Mutating a minibinder against a Nostoc nuclear transport factor 2 family protein

The starting design is a 66-residue minibinder that lays two helices across the β-strands of its target, a nuclear transport factor 2 family protein from an unclassified Nostoc (possibly just one domain of it). All structures and binding effects here are computed predictions, not laboratory measurements.

Target: MSTRKVIENYYEYLNNGFAQGDLSKWVGIFAEDFVMDEQLAGRQEGVQPMAILADKMLEGYTKWIMHLRKVLVEGDQAFVLWEVEATTSNGVDINTKGANYYRVKNDKVVYLSNYHDSVPFNTDVAFTSMRT

Starting binder: MEKFKVKFKNKREANRQTRFLLRLKENGMSPEVLAQALKEMIKNSGYNDDDDDDDDYVEVEFEIED

Computed backbone of the complex, before any changes:
């Protein structure tokens, strides 16, 4: 499977899983040795934090739709520009843009990092609660 | 060598974007892809080179080898 296809699946599994209330397919895209440097959640290691985050996202948001705007692939690495449409469980609408970096290995995501404006997510409790 | 000047809301946002870009470089993305990624982020940011007079911005210069 190409690096580009893994990235496309990442967003498809996230969007479909959120809409269906089951993010297990999205969690399954992460390698056992996965690491992320996520702007709100901080550094997380392993796949278990992603299963926890998935549950927190389903509790903390009533809407989560990501739009893949640009993908730049080099070998097993990708840079991505995205947009997100989200609504918190308390009714706060979030519409913003961001960027992700991915490294892919054996059809799994082994690393990601991101950058986005943090202000739209000032009321987030899902990602932010992972920082302990 | 290619140089980019980028405007940010404040120093915190400048540091975040700089850290993100440094991770791309540390992970071995080529200078060409880094330059393209930076150009796309500048285009996406909403700040531009117009005569906008936002006095509360921070400007950072990035150098990417050709």
């Amino acid at each position: 499977m190409s690096t580009r296809k893994v990235i496309e699946n990442y967003y498809e599994y996230l969007n479909n899983g959120f809409a269906q209330g089951d993010l297990s397919k999205w969690v399954g895209i992460f390698a056992e040795d996965f690491v992320m440097d996520e702007q709100l959640a901080g550094r997380q290691e392993g796949v278990q934090p992603m299963a926890i985050l998935a549950d927190k996202m389903l509790e903390g948001y009533t809407k989560w739709i990501m739009h893949l705007r640009k993908v730049l692939v080099e070998g097993d690495q990708a840079f991505v520009l995205w947009e997100v449409e989200a609504t918190t469980s308390n009714g706060v609408d979030i519409n913003t843009k961001g960027a992700n970096y991915y490294r892919v290995k054996n059809d799994k995501v082994v690393y990601l990092s991101n950058y986005h404006d943090s202000v739209p997510f000032n009321t987030d409790v899902a990602f932010t609660s992972m920082r302990t | 060598m290619e140089k980019f000047k980028v405007k940010f809301k404040n120093k915190r946002e400048a540091n975040r974007q700089t850290r993100f870009l440094l991770r791309l470089k540390e992970n071995g993305m080529s200078p060409e892809v880094l330059a393209q990624a930076l150009k796309e982020m500048i285009k996406n940011s909403g700040y531009n080179d117009d005569d906008d007079d936002d006095d509360d911005y921070v400007e950072v210069e990035f150098e990417i080898e050709d």

On helix 1, the binder's F20 lies among the target's F79, A99, Y101, Y115 and their neighbours, while helix 2 runs past the target's K70, L72, E74, F79 and L81. Between the helices, the binder's S30 hydrogen-bonds to the target's E74. Each mutant changes a binder residue and is compared with the reference, the best design so far.

1. Problem: Binder R16, in helix 1, packs against the target's Q39 and Y115 and hydrogen-bonds to its S118. What is the predicted effect of R16V on binding? Solution: Neutral. Valine touches only target Y115, and binder E13 also loses its bond to target S118. These polar contacts seem dispensable, and the reference stays.

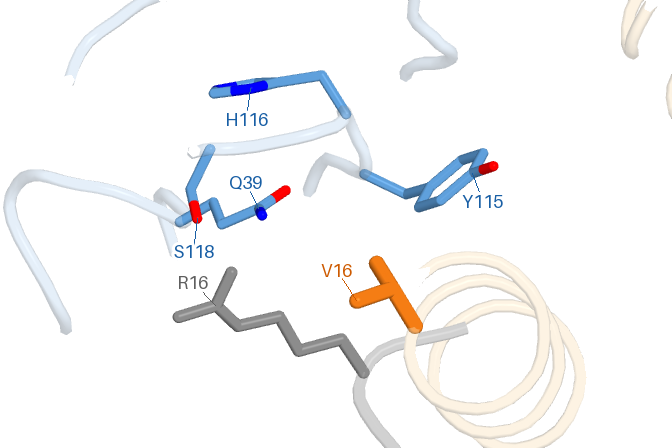
R16V near the target's Q39, Y115 and S118, with the old side chain gray, the new one orange and target residues blue. In every panel, a dashed line is a polar contact in that particular model; only those that persist from model to model count as bonds in the text.

2. Problem: Binder E13, in helix 1, hydrogen-bonds to the target's Y115 and S118, close to the like charge of its D117. Would you expect E13D to destabilise the complex? Solution: No, stability likely stays about the same. Aspartate still bonds to target S118, which trades binder R16 for R12 as a partner. The charge clash remains, so shortening the acid probably changes little. The reference stays.

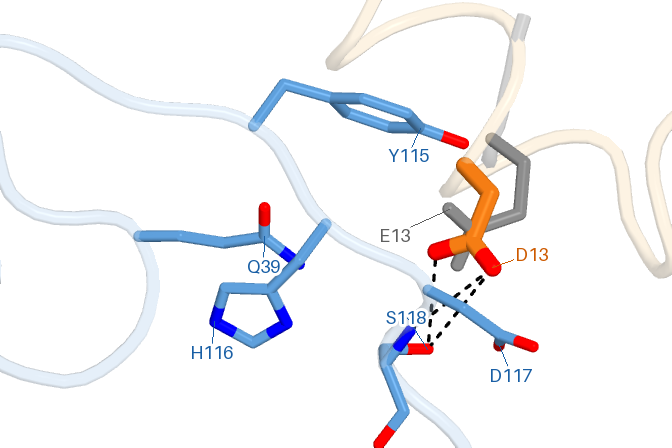
E13D with the target's Y115, D117 and S118.

3. Problem: Binder K9, in a loop, forms a salt bridge with the target's D117. What does K9N do to target engagement? Solution: Probably very little. Asparagine finds no lasting contact, so the bridge may be worth little, as is common where water competes for the charges. The reference stays.

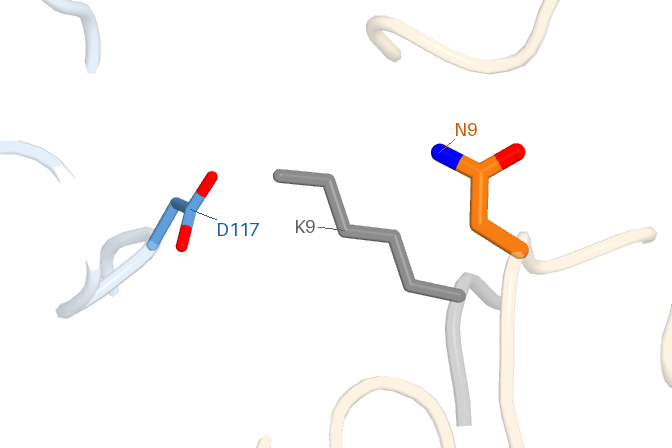
K9N with the target's D117.

4. Problem: Binder Q17, in helix 1, rests against the target's Y115. Should we worry that Q17F might wreck binding? Solution: No, it is predicted to enhance it. Phenylalanine meets the same tyrosine, while binder M41 gains contact with target A99 and binder Y47 with target Y115. An aromatic ring plausibly covers the tyrosine better than a polar amide does. This mutant becomes the reference.

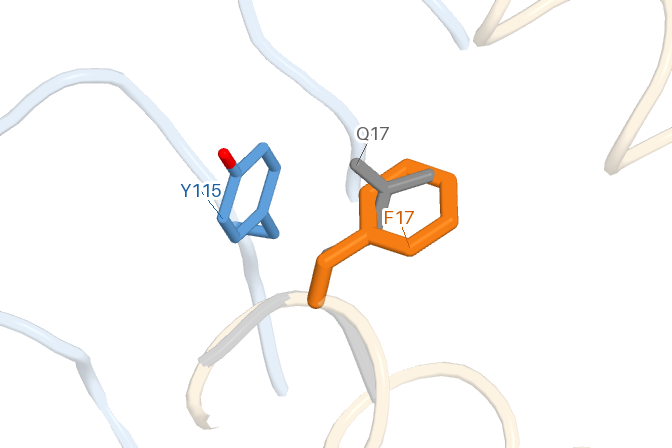
Q17F with the target's Y115.

5. Problem: Binder N27, in helix 1, packs against the target's Y101. Is binding impaired by N27L? Solution: No, it is predicted to be preserved. Leucine touches the target's Y101 and Y111, and its backbone bonds to target R103. Elsewhere, binder F20 loses target N100 and binder Y47 stops packing on target Y115, so gains and losses may cancel. The reference stays.

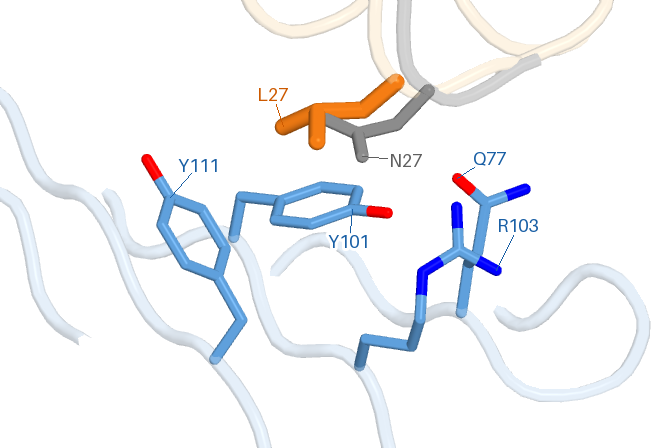
N27L with the target's Y101, R103 and Y111.

6. Problem: Binder Y47, in a loop, both packs against and hydrogen-bonds to the target's Y115. How is Y47F predicted to affect binding? Solution: Neutral. Without its hydroxyl the ring has no stable hold on the target, and binder E40 loses its salt bridge to target K70. Neither interaction appears essential. The reference stays.

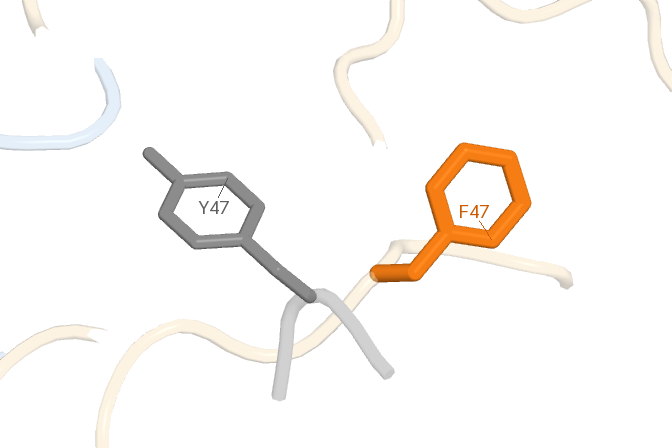
Y47F, with the old binder superimposed on the new pose and no target residue near enough to draw.

7. Problem: Binder K9 still pairs with the target's D117. Would you expect K9E to destabilise the complex? Solution: No, stability is likely much the same. Glutamate makes no persistent contact. Tolerance of a charge reversal suggests that this loop side chain can simply point into solvent. The reference stays.

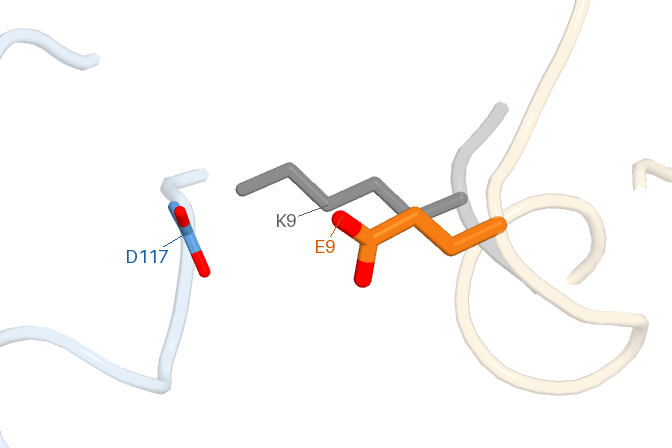
K9E with the target's D117.

8. Problem: Binder R23, in helix 1, lies against the target's D37 and forms a salt bridge with it. What do you predict for engagement with R23Y? Solution: Probably weaker engagement. Tyrosine only grazes the target's Y101, Y111 and S113. Lacking arginine's charge and flexible reach, it apparently offers nothing to replace the bridge. The reference stays.

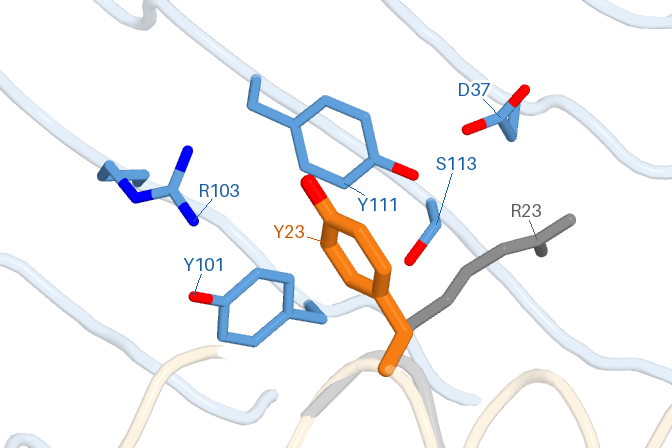
R23Y with the target's D37, Y101, Y111 and S113.

9. Problem: Binder A37, in helix 2, sits against the target's F79. Is A37L cause for worry? Solution: Yes, binding is predicted to worsen greatly. The mutant cannot be placed on the target with confidence. A likely reason is that the helix lies so close to the sheet here that leucine has no room. The reference stays.

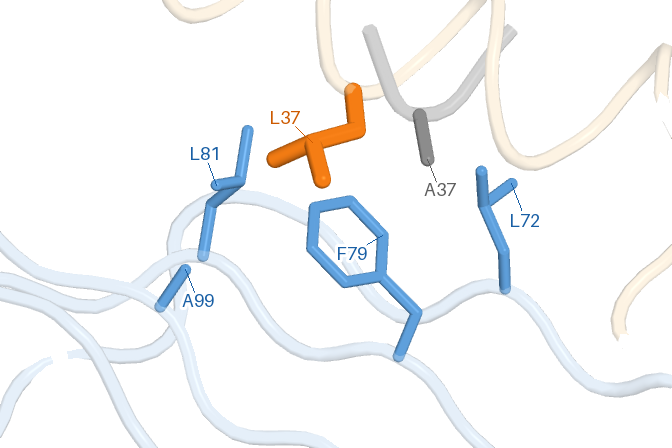
A37L with the target's L72, F79, L81 and A99.

10. Problem: Binder R16 contacts the target's Q39, Y115 and S118. Does R16Y impair binding? Solution: No, predicted binding holds. Tyrosine keeps the packing on target Q39 and Y115 but drops the bond to target S118. As with valine, the position seems undemanding about size and charge. The reference stays.

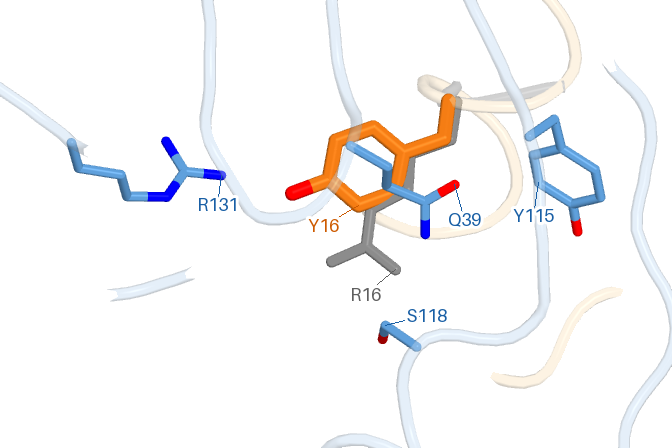
R16Y with the target's Q39, Y115 and S118.

11. Problem: Binder Q36, in helix 2, touches the target's L72. What is the predicted effect of Q36M? Solution: Negative. Methionine touches the same leucine, and binder R23 even gains contact with target Y111, so the contacts do not explain the decline. The reference stays.

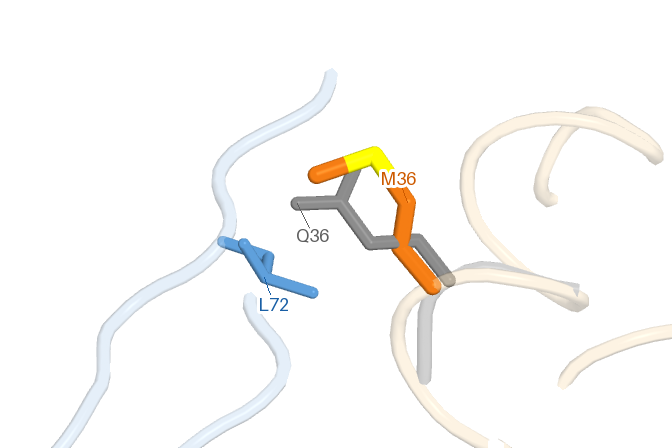
Q36M with the target's L72.

12. Problem: Binder A37 presents its methyl group to the target's F79. Would you expect A37Y to destabilise the complex? Solution: Yes, it is likely to be severely destabilised. No reliable binding pose emerges. With both leucine and tyrosine faring so poorly, lack of space is the simplest inference. The reference stays.

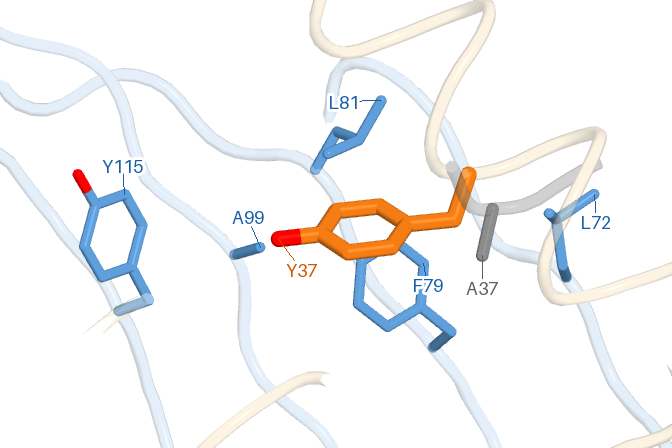
A37Y with the target's L72, F79, L81 and Y115.

13. Problem: Binder K9 bridges to the target's D117. What follows for engagement from K9Q? Solution: Probably no real change. Glutamine gives up the bridge and just brushes target V119. Positive, negative and neutral side chains all fare alike, suggesting that this position contributes little. The reference stays.

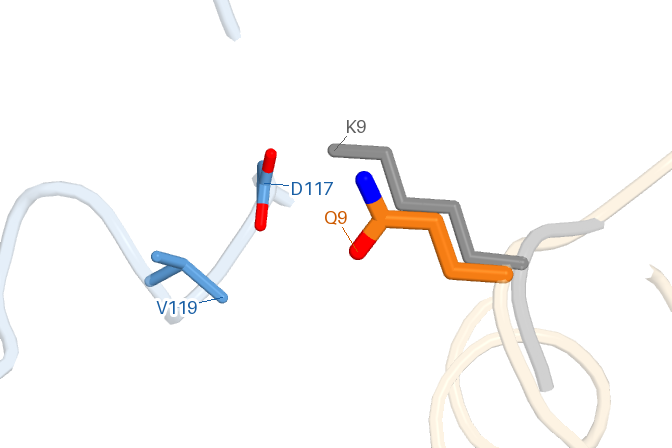
K9Q with the target's D117 and V119.

14. Problem: Binder M29, in the loop between the helices, packs against the target's Q77 and Y101. Should we worry about M29K? Solution: Yes, binding is predicted to be far worse. The position of the binder on the target becomes uncertain. Lysine may force a charge into a spot sheltered from water, or unsettle the turn joining the helices. The reference stays.

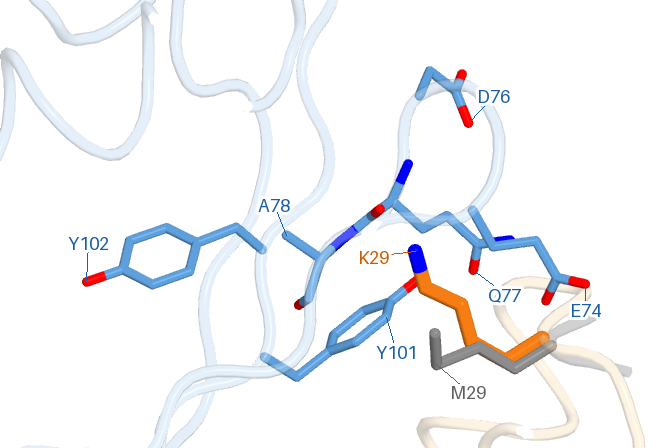
M29K, overlaid on the earlier design's pose, with the target's E74, Q77 and Y101.

15. Problem: Binder E40, in helix 2, packs against the target's K70 and forms a salt bridge with it. Is binding impaired by E40L? Solution: Not at all; it is predicted to be enhanced. Leucine keeps touching target K70 and adds the target's L72, F79 and L81, while binder V33 replaces Q36 against target L72. Covering this hydrophobic patch seems worth more than the bridge. This mutant, which retains Q17F, becomes the reference.

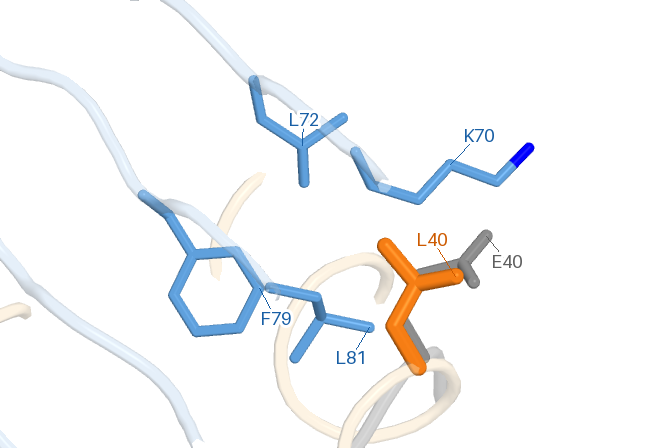
E40L with the target's K70, L72, F79 and L81.

16. Problem: Binder V33, in helix 2, packs against the target's L72 and E74. How is V33K predicted to affect binding? Solution: Negative, and strongly so. Lysine ends up at the target's E32 and V47, implying that the binder has moved. Although target E74 offers an opposite charge, the original spot may be too snug and nonpolar for lysine. The reference stays.

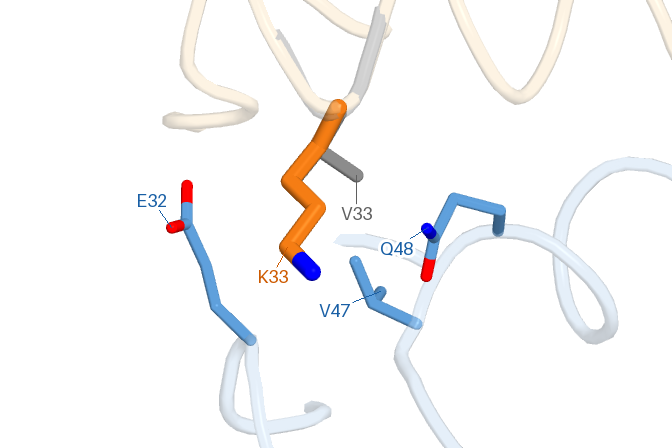
V33K, with the old binder superimposed on the new pose, beside the target's E32, V47 and Q48.

17. Problem: Binder S45, in helix 2, has no consistent contact with the target. Would you expect S45F to destabilise the complex? Solution: No, the complex is likely stabilised. Phenylalanine reaches the target's K97, G98, A99 and Y115, and the backbone of binder N44 bonds to target K97. The ring probably fills open space above the small glycine and alanine, outweighing lost contacts such as binder M41's with target A99. This mutant becomes the reference.

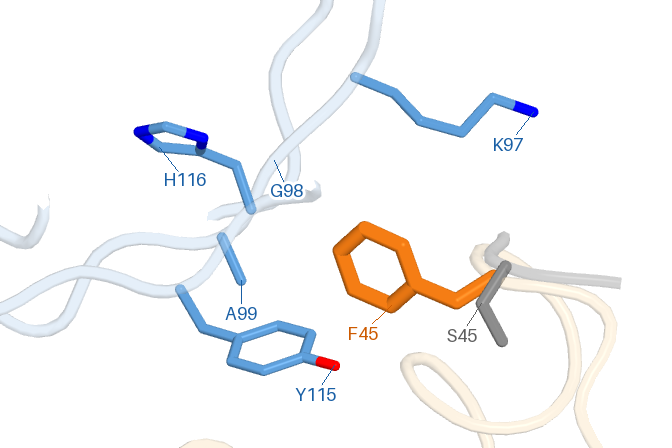
S45F with the target's K97, G98, A99 and Y115.

18. Problem: Binder F17, in helix 1, lies against the target's Y115. What do you predict for engagement with F17I? Solution: Probably weaker engagement. Isoleucine still touches that tyrosine, but binder R23 and N44 lose their packing on the target's Y111 and K97, respectively. Since phenylalanine outperforms both glutamine and isoleucine, its broad, flat ring may matter beyond hydrophobicity alone. The reference stays.

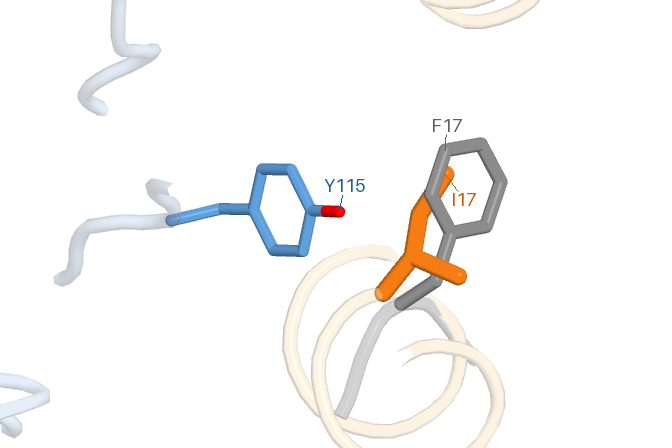
F17I with the target's Y115.

The best design overall is Q17F/E40L/S45F. It is predicted to bind far better than the starting design, with a confidently modelled interface.

Final binder: MEKFKVKFKNKREANRFTRFLLRLKENGMSPEVLAQALKLMIKNFGYNDDDDDDDDYVEVEFEIED

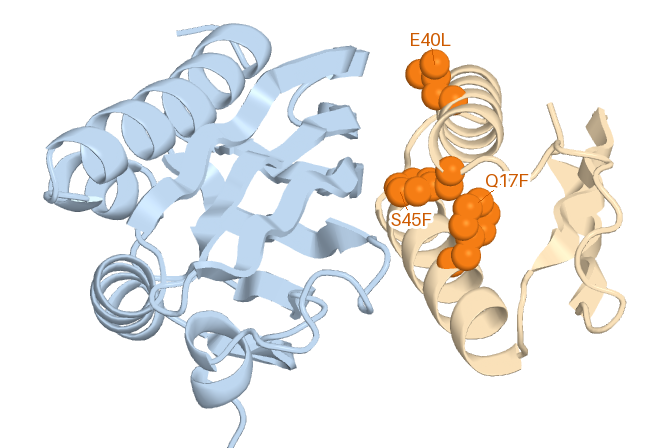
The final complex, with the target pale blue, the binder pale orange and the side chains of Q17F/E40L/S45F as orange spheres.

What does this target want from a binder? The predictions favor close, hydrophobic coverage of its sheet. That means phenylalanine at binder positions 17 and 45, both against target Y115, and leucine at binder position 40 over the target's L72, F79 and L81. Binder F20, L24 and M41 also sit in this core, though their importance is untested.

The predictions also favor keeping the binder's small A37 against target F79, its compact V33 against target L72, and its R23 paired with target D37. Binder M29 is worth retaining, although it has no steady target contact in the final model, and so is Q36, for reasons the contacts leave unclear. Binder positions 9, 13, 16, 27 and 47 tolerate the substitutions tried. The changes predicted to cost most, and so the first to avoid, are bulk at binder position 37 and lysine at binder positions 29 or 33.